A binder for this site has to solve two problems at once. The target, a DUF2267 domain-containing protein, presents a greasy surface built mostly from helices, and oily side chains will bury themselves there only if they fit. Around that surface sit acids and bases, so a charged binder residue may find a partner or a rival depending on where it lands. The binder is a minibinder of 66 residues that meets the site mainly with two helices. Every complex described here was modeled, and every verdict on binding is a computed prediction, not a measurement.

The target's sequence: MAEQVMSAFESSLDKTNVILKEIESAYGWPKEQRNQSYAALRTVLHLLRDRLPVSESAEFAQQLPVLLRGIYFDGWQPENVPIKLNRDDFLYEVRQGFPYDVEGGPQRVVQVVLDTLRRHVTQGEWQDVKSSMPRDLGAMIP

The starting binder's sequence: QDPDIRLTIRVIKKMLYAEFPAIPDPNADNPGSLDPDERRYYRRIKRVLRRFKAWLRGDDDDDDDD

The two are predicted to dock like this:
């Protein structure tokens, strides 16, 4: 019980760093800018979390490494989800959490992070995430 | 310290506090009140968080540990 949880947490560090490395590689960022890859991941995860129904958000989170699962649920207010935002408001929120001027702007940040996450969860779970999203947001999901 | 990194550490401490209720409140860093087994778990948690923080700074070496 306690040891199993601790071991899962310890092993989740390397799994989390792999995900962050994939994001930095998509942009060609040097390792001195890893806070940017973290800001991108955290921002998109939180916005995705808040656009999913509670049950789907819980199911998606179970496929995240324990470290990222904790980050995913930080500040979560399940009584208020799914928050209804149109595409422009969603991208505005991305810029608030990721205030860096990068190639492709906030649209590409969303695509890079979601494409990275897609490679780390089952295809079935990813299809469930996509089908849970409003149509205009779903068009941004690879 | 990056505020986002500090927030991440706080969230992970709160998550692990729920799994290990004998460990002090994540906002209180008082390992001296823990028994030896609890102190060992607390040190392991802190080590993971320090490694994540160091990795985010770019302190990761050229060789991947895993």
């Amino acid at each position: 019980m306690a040891e199993q949880v601790m071991s899962a947490f310890e092993s989740s560090l390397d799994k989390t760093n792999v995900i962050l490395k994939e994001i930095e590689s998509a942009y060609g960022w040097p390792k001195e800018q890893r806070n940017q890859s973290y800001a991108a991941l955290r921002t998109v995860l939180h916005l995705l979390r808040d656009r999913l129904p509670v049950s789907e958000s819980a199911e998606f989170a179970q496929q995240l490494p324990v470290l990222l699962r904790g980050i995913y649920f930080d500040g979560w207010q399940p009584e208020n989800v799914p928050i209804k935002l149109n595409r422009d408001d969603f991208l505005y929120e991305v810029r608030q959490g990721f205030p860096y001027d990068v190639e492709g702007g906030p649209q590409r940040v969303v695509q890079v992070v979601l494409d990275t996450l897609r490679r780390h969860v089952t295809q079935g779970e990813w299809q469930d995430v996509k089908s849970s999203m409003p149509r205009d947001l779903g068009a941004m999901i690879p | 310290q990056d505020p986002d990194i500090r927030l991440t550490i706080r969230v992970i401490k709160k998550m692990l506090y729920a799994e290990f209720p004998a460990i002090p409140d994540p906002n209180a860093d008082n390992p001296g009140s823990l028994d030896p087994d609890e102190r060992r778990y607390y040190r392991r948690i802190k080590r993971v968080l320090r490694r994540f923080k160091a990795w985010l700074r770019g302190d990761d070496d050229d060789d991947d540990d895993d």

On the target, A2, V5, M6, F9, L13, L20, L67 and I71 supplied much of the greasy surface. E3, E10, D14 and D74 added negative charge, while K31, R34 and R42 added positive charge. The starting binder laid V11 and I12 of its first helix near target G70, and F20, in the loop that follows, against target A2 and V5. From its second helix, R44 paired with target E3 and E10, F52 filled a pocket lined by target L13, T16, L20, Y38 and L67, and W55 lay beside target N17, L20, K21 and R34. This was the first incumbent, the design each new variant had to beat.

The first round introduced two swaps, F to V at position 20 and W to H at position 55, and the models predicted much looser binding than the incumbent's. F20 had covered target A2 and V5, and W55 had spread over target N17, L20, K21 and R34. The variant settled into no pose worth trusting, so its new contacts can't be read. Both swaps gave up greasy aromatic surface, which may be why it suffered. The incumbent stayed.

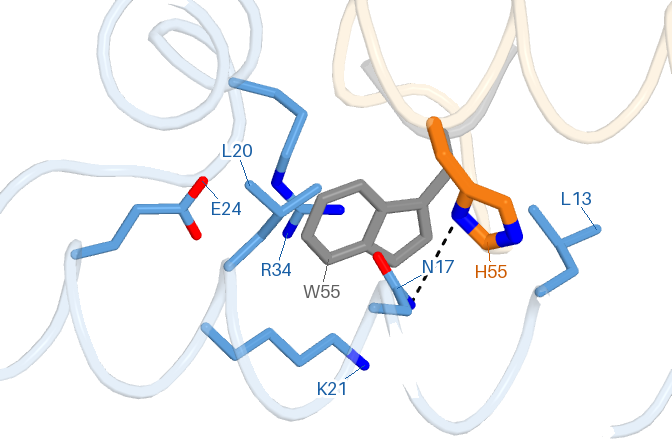
W to H at position 55 of the binder, with the old side chain gray, the new one orange, and target residues including N17, L20 and R34 blue. Here and below, any dashes link polar atoms that lie close in one sampled model; the text goes by what most predictions agree on, which may be fewer bonds.

Next came L to F at position 7, F to E at position 52 and D to L at position 61. After these swaps the binder was predicted to hold the target far more loosely than the incumbent did. Positions 7 and 61 had only grazed target D74 and K31, but F52 sat deep among target L13, L20 and L67. A negative charge is costly to bury among such residues, a likely contributor, though the three swaps weren't separated. No reliable pose emerged, and the incumbent stayed.

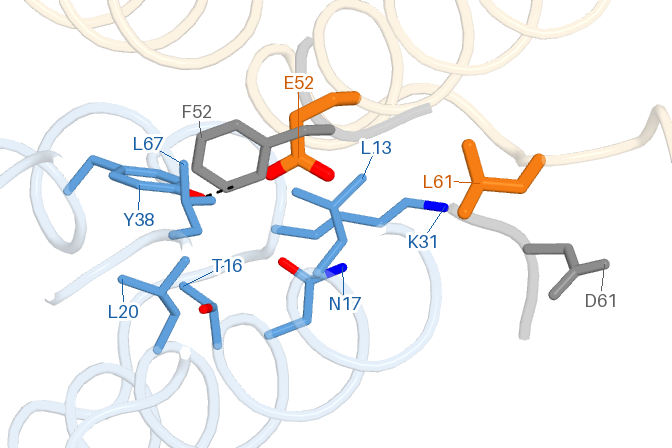
F to E at position 52 and D to L at position 61 of the binder, near target L13, L20, K31 and L67.

The third round paired V to H at position 11 with L to K at position 56. In this variant the binder's predicted hold on the target was much weaker than the incumbent's. V11, on helix 1, had nestled against target G70 and D74, and L56, on helix 2, against target Y38. Both swaps put polar groups where greasy ones had been, which probably hurt, but the model gave no dependable placement to show how. The incumbent was kept.

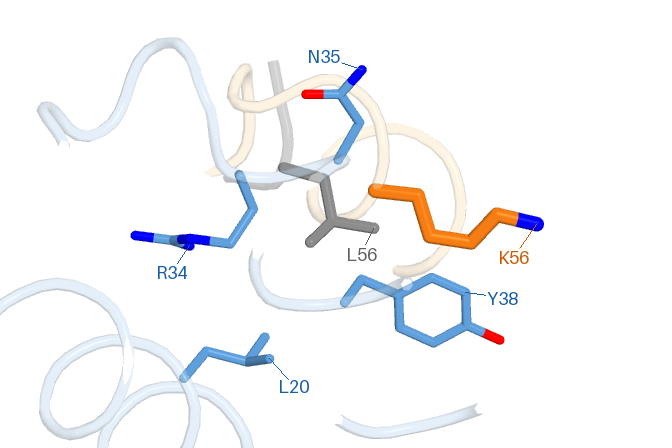
L to K at position 56 of the binder, with target L20, R34, N35 and Y38.

A single swap followed, R to N at position 51, and it was thought to leave the binder less able to bind the target than the incumbent. R51, on helix 2, had rested its long side chain on target L13; the shorter N51 kept no steady contact. Elsewhere, binder F52 let go of target T16 and L20, while binder R10 gained a salt bridge with target D74 and L7 touched R42 and D74. The lost reach of the arginine may have outweighed those gains. The incumbent stood.

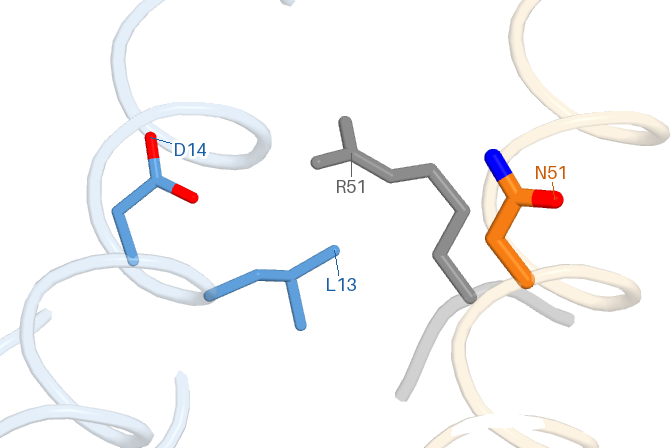
R to N at position 51 of the binder, with target L13 and D14.

Another lone swap, F to I at position 52, drew a strongly unfavorable predicted verdict against the incumbent. This was the residue packed among target L13, T16, L20, Y38 and L67. Isoleucine is greasy too, so a greasy character alone wasn't enough here; side-chain shape may have mattered. With no trustworthy pose, the contacts can't settle it. The incumbent remained.

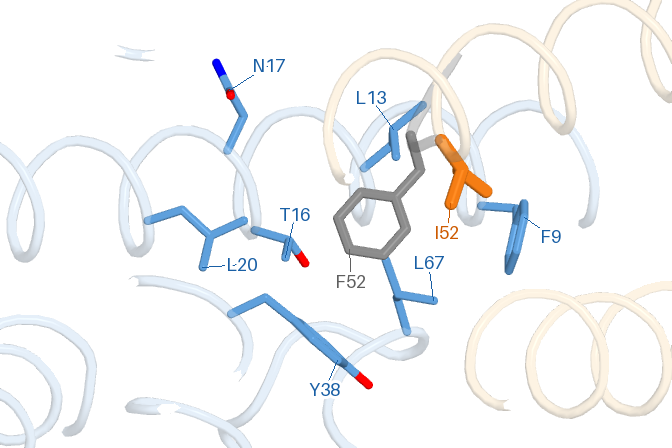
F to I at position 52 of the binder, with target F9, L13, L20, Y38 and L67.

Three swaps then went in together: L to R at position 7, I to F at position 12 and W to M at position 55. The prediction was tighter binding than the incumbent's, and the variant took its place. R7 formed a salt bridge with target D74, despite sitting close to the like-charged R42. F12 kept its contact with target F9 and reached L67 in place of G70. M55 packed on target L13, T16 and N17, and its backbone hydrogen-bonded to R34. The whole pose shifted, with binder V11 gaining target I71 and F52 losing T16 and L20. The new charge pair and the added aromatic surface may both have helped, but nothing here divides the credit.

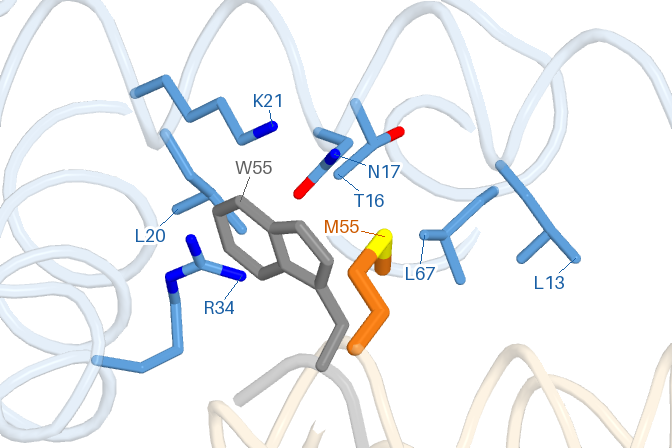
W to M at position 55 of the binder, with target L13, T16, N17 and R34.

On this new incumbent, R to P at position 44 was tried with M to L at position 55. After the two swaps, the binder was predicted to hold on far more loosely than the incumbent. R44 had bridged to target E3 and E10 and covered M6; P44 merely grazed M6. L55 kept target T16, N17 and the backbone hydrogen bond to R34, losing only L13. Binder Y41 also lost a hydrogen bond to target E3. Removing a positive charge that faced two acids is the likelier cause, though the pair wasn't split. The incumbent stayed.

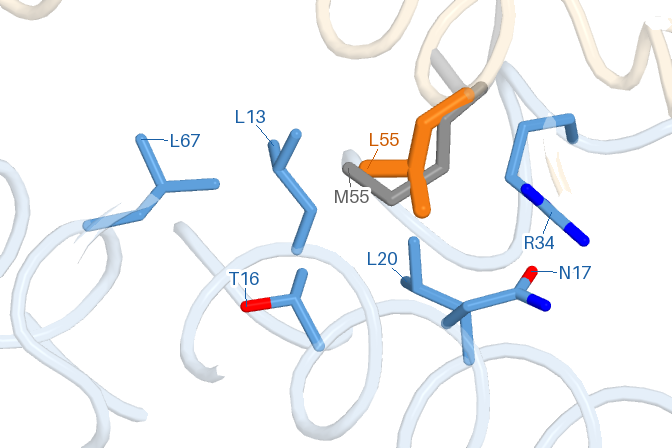
M to L at position 55 of the binder, with target L13, T16, N17 and R34.

Position 16, on helix 1, was then changed alone, from L to I. In this variant the binder's predicted hold on the target was stronger than the incumbent's, so it became the new incumbent. Both side chains packed on target F9, so the direct contact explains little. Nearby, binder F12 added target L13, F20 added F9 and M55 added L20. A small change in greasy shape may have let its neighbors settle closer.

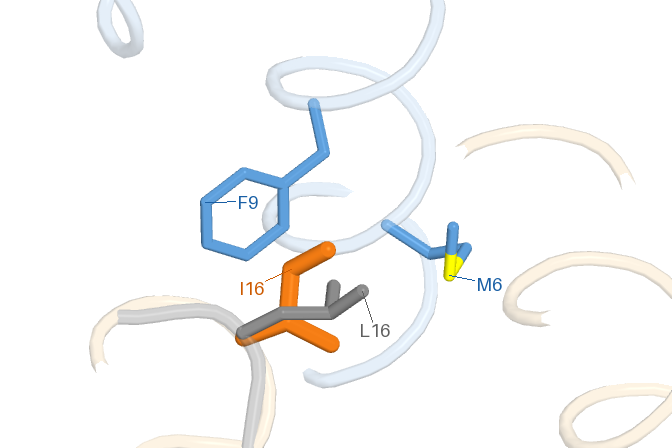
L to I at position 16 of the binder, with target M6 and F9.

The following round combined F to Q at position 20 with F to K at position 52, and the variant was thought to be far less able to bind the target than the incumbent. F20 now covered target A2, V5, M6 and F9, and F52 covered L13 and L67. The swaps offered a polar side chain to the first patch and a charge to the second, a poor match for greasy surroundings. No firm pose resulted, and the incumbent held its place.

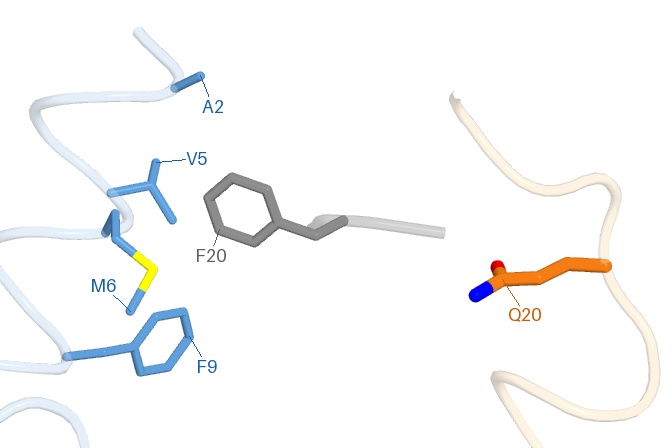
F to Q at position 20 of the binder, laid onto the earlier design's pose, with target A2, V5, M6 and F9.

Next were F to P at position 12, E to R at position 19 and D to P at position 61, and the predicted verdict was heavily unfavorable against the incumbent. F12 had packed on target F9, L13 and L67, E19 on V5 and F9, and D61 had bridged to K31. Proline fits poorly inside a helix, so P12 may have disturbed helix 1 as well as giving up the aromatic ring. With three swaps and no reliable pose, blame can't be assigned. The incumbent stayed.

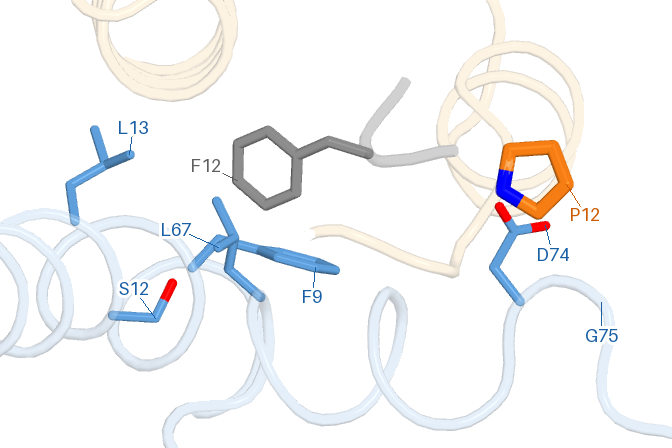
F to P at position 12 of the binder, laid onto the earlier design's pose, with target F9, L13, L67 and D74.

With R to K at position 40 introduced alone, the models predicted essentially steady binding, level with the incumbent. R40, at the start of helix 2, had held nothing firmly, whereas K40 formed a salt bridge with target E3. Meanwhile, the bridge between binder D61 and target K31 disappeared. One charge pair gained and one lost may have roughly canceled. The incumbent was retained.

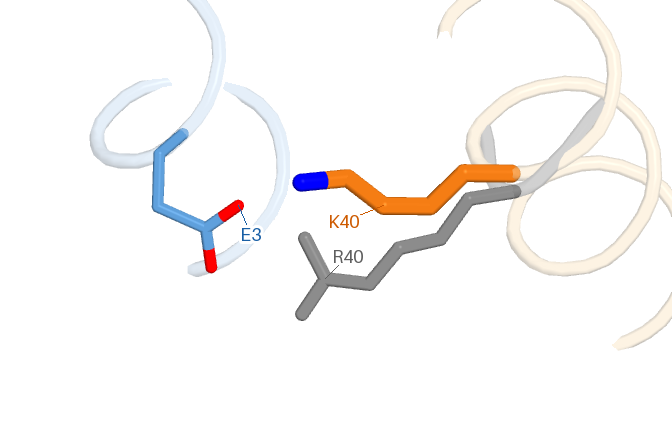
R to K at position 40 of the binder, with target E3.

E to A at position 19, V to A at position 48 and R to S at position 57 came as a set, after which the binder was predicted to hold the target more loosely than the incumbent. E19 had packed on target V5 and F9, and V48 on M6, E10 and L13; both alanines only skimmed those surfaces. Position 57 brushed R34 before and after. The smaller side chains at 19 and 48 probably left less surface covered, though the set can't say which mattered more. The incumbent stayed.

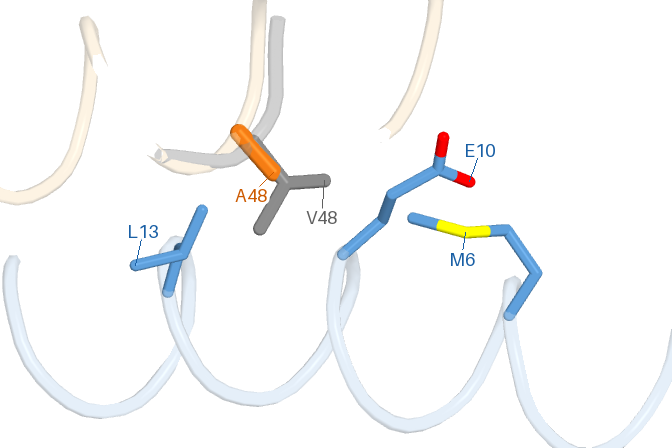
V to A at position 48 of the binder, with target M6, E10 and L13.

Then R to Y at position 40 was joined by F to L at position 52. In this variant the binder's predicted hold was stronger than the incumbent's, and it was carried forward. Y40 hydrogen-bonded to target E3, where R40 had made no steady contact. L52 still packed on target L13 and L67, so the smaller greasy residue kept its place. Some contacts went: binder F20 lost F9, and Y41 lost a hydrogen bond to E3. The new polar link at position 40 may have helped, but the swaps weren't tested apart.

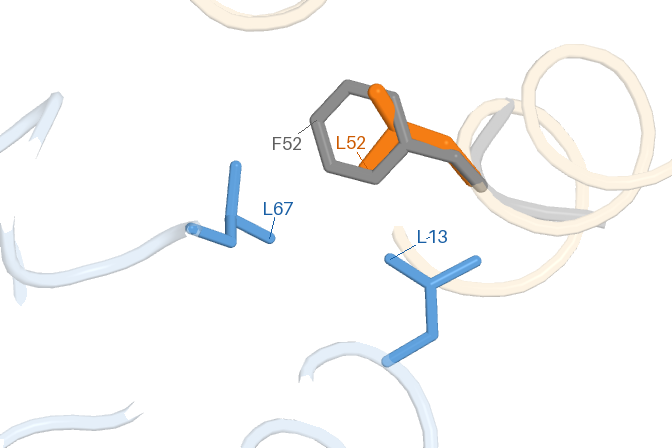
F to L at position 52 of the binder, with target L13 and L67.

R to V at position 6, M to Q at position 15 and D to R at position 59 were tried next, and the variant was thought to be about as able to bind the target as the incumbent. Positions 6 and 59 had no steady contact before or after. On helix 1, M15 had packed on target F9, V66 and G70; Q15 kept the first two and its side chain hydrogen-bonded to the backbone of V66. That bond may have paid for the lost greasy contact. The incumbent stayed.

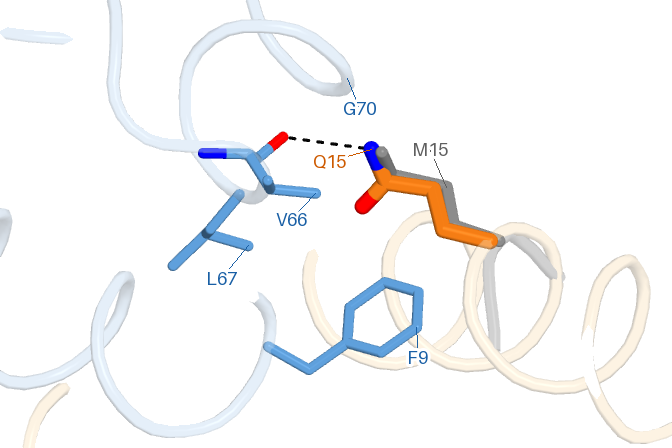
M to Q at position 15 of the binder, with target F9, V66, L67 and G70.

For F to I at position 20 with Y to I at position 40, the predicted verdict was unfavorable against the incumbent. I20 kept target A2 and M6 but lost V5, and I40 lost the hydrogen bond to E3. A bridge between binder D60 and target K31 also vanished. Isoleucine can't hydrogen-bond through its side chain, which may explain part of the loss. The incumbent stayed.

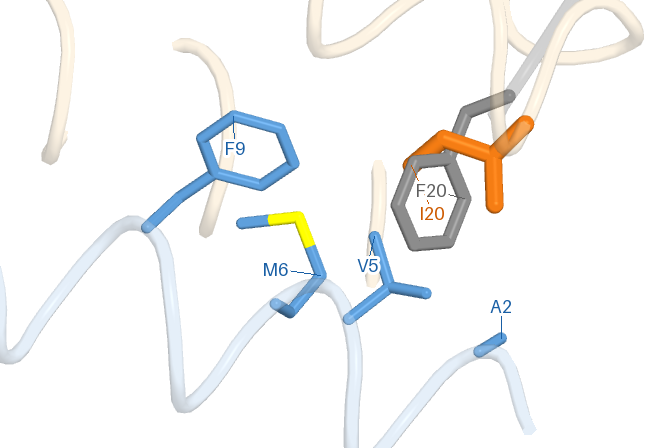
F to I at position 20 of the binder, with target A2, V5, M6 and F9.

I to G at position 45 and V to A at position 48 were introduced together, and the models predicted much looser binding than the incumbent's. I45 had packed on target M6, which G45 scarcely met. A48 shifted to target F9, giving up M6, E10 and L13. Binder Y41 gained a hydrogen bond to E3 as Y40 lost its own. The likeliest cause is the greasy bulk lost from helix 2. The incumbent was kept.

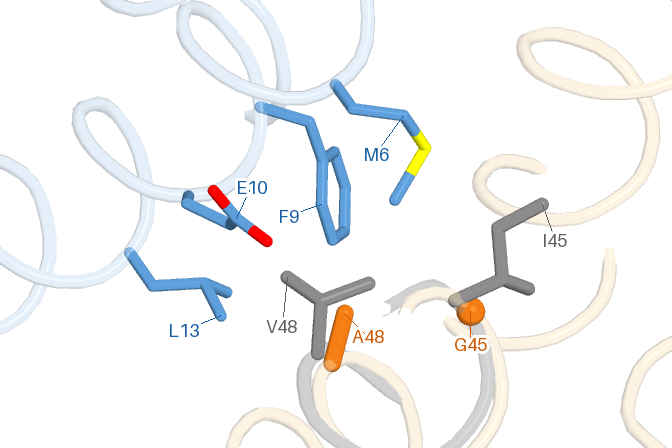
I to G at position 45 and V to A at position 48 of the binder, with target M6, F9, E10 and L13.

M to Q at position 15 returned, this time with D to P at position 35. After these swaps the binder was predicted to hold the target about as tightly as the incumbent did. Q15 again kept target F9 and V66, lost G70, and hydrogen-bonded to the backbone of V66, while position 35, in a loop, touched nothing steadily in either form. The same trade of greasy contact for a polar one probably applied. The incumbent stayed.

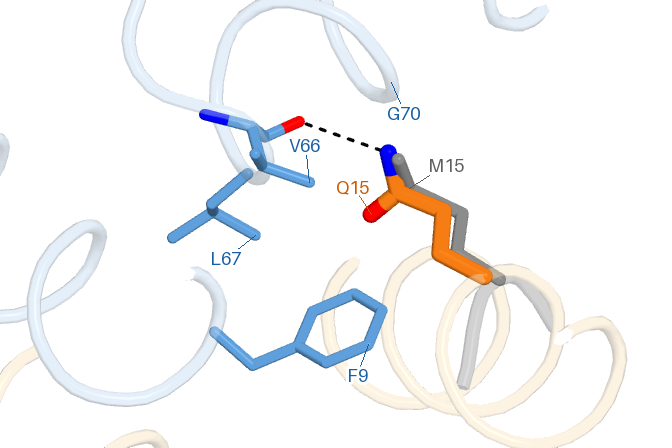
M to Q at position 15 of the binder, alongside target F9, V66, L67 and G70.

F to L at position 12, I to F at position 23 and Y to A at position 41 formed the next set, and the binder's predicted hold on the target was much weaker than the incumbent's. L12 kept target F9 but lost L13 and L67. Y41 had packed on A2 and M6 and hydrogen-bonded to the backbone of E3; A41 did none of this. F23 gained target A2, evidently too little to compensate. Losing two aromatic side chains that made contact is a plausible reason, with their shares unknown. The incumbent stayed.

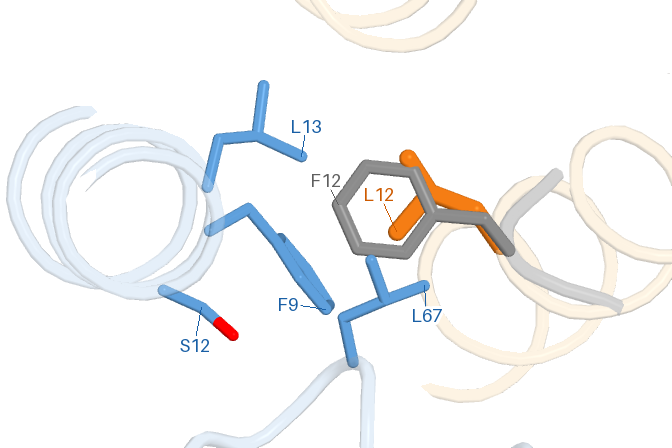
F to L at position 12 of the binder, with target F9, S12, L13 and L67.

That left the variant with Y40 and L52 as the best overall, also carrying R7, F12, I16 and M55. It was predicted to bind far better than the starting design, though whether it binds in reality is unknown.

The final binder's sequence: QDPDIRRTIRVFKKMIYAEFPAIPDPNADNPGSLDPDERYYYRRIKRVLRRLKAMLRGDDDDDDDD

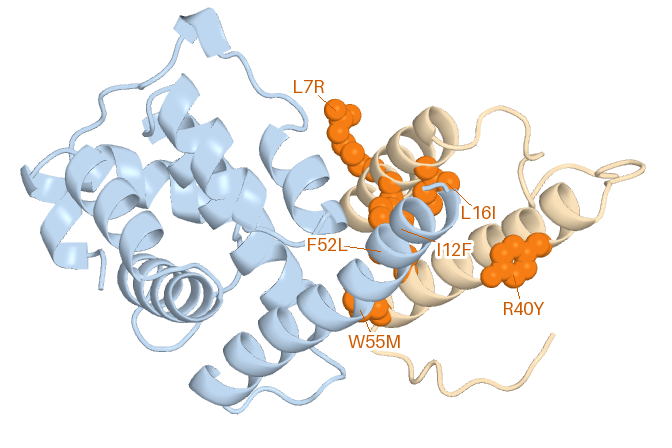
The whole final complex, with the target pale blue, the binder pale orange, and the side chains that differ from the start as orange spheres.

What this target wants, so far as the predictions show, is a greasy core with well-placed charges at its edge. They favor phenylalanine at binder position 12, over target F9, L13 and L67, and at position 20, over A2, V5 and M6; every replacement tried in those designs scored lower, though always alongside other swaps. Position 52 wants a greasy side chain that fits L13 and L67: leucine served in the final design, isoleucine failed in the starting one, and charged residues came only with losses. Position 55 accepted methionine. Isoleucine at position 16 is among the better-supported choices, since it was tested alone.

For polar contacts, the predictions favor arginine at position 44, facing E3 and E10, arginine at position 7, facing D74, and tyrosine at position 40, bonded to E3. Arginine at position 51 also earned its place in a solo test. Tyrosine at 41, valine at 48 and isoleucine at 45 look worth keeping, while position 15 tolerated either methionine or glutamine. The things to avoid are charge in the greasy core, proline within the helices, and trimming contact residues down to alanine or glycine. Most of these swaps were tested in company, so they are best treated as leads to test one at a time.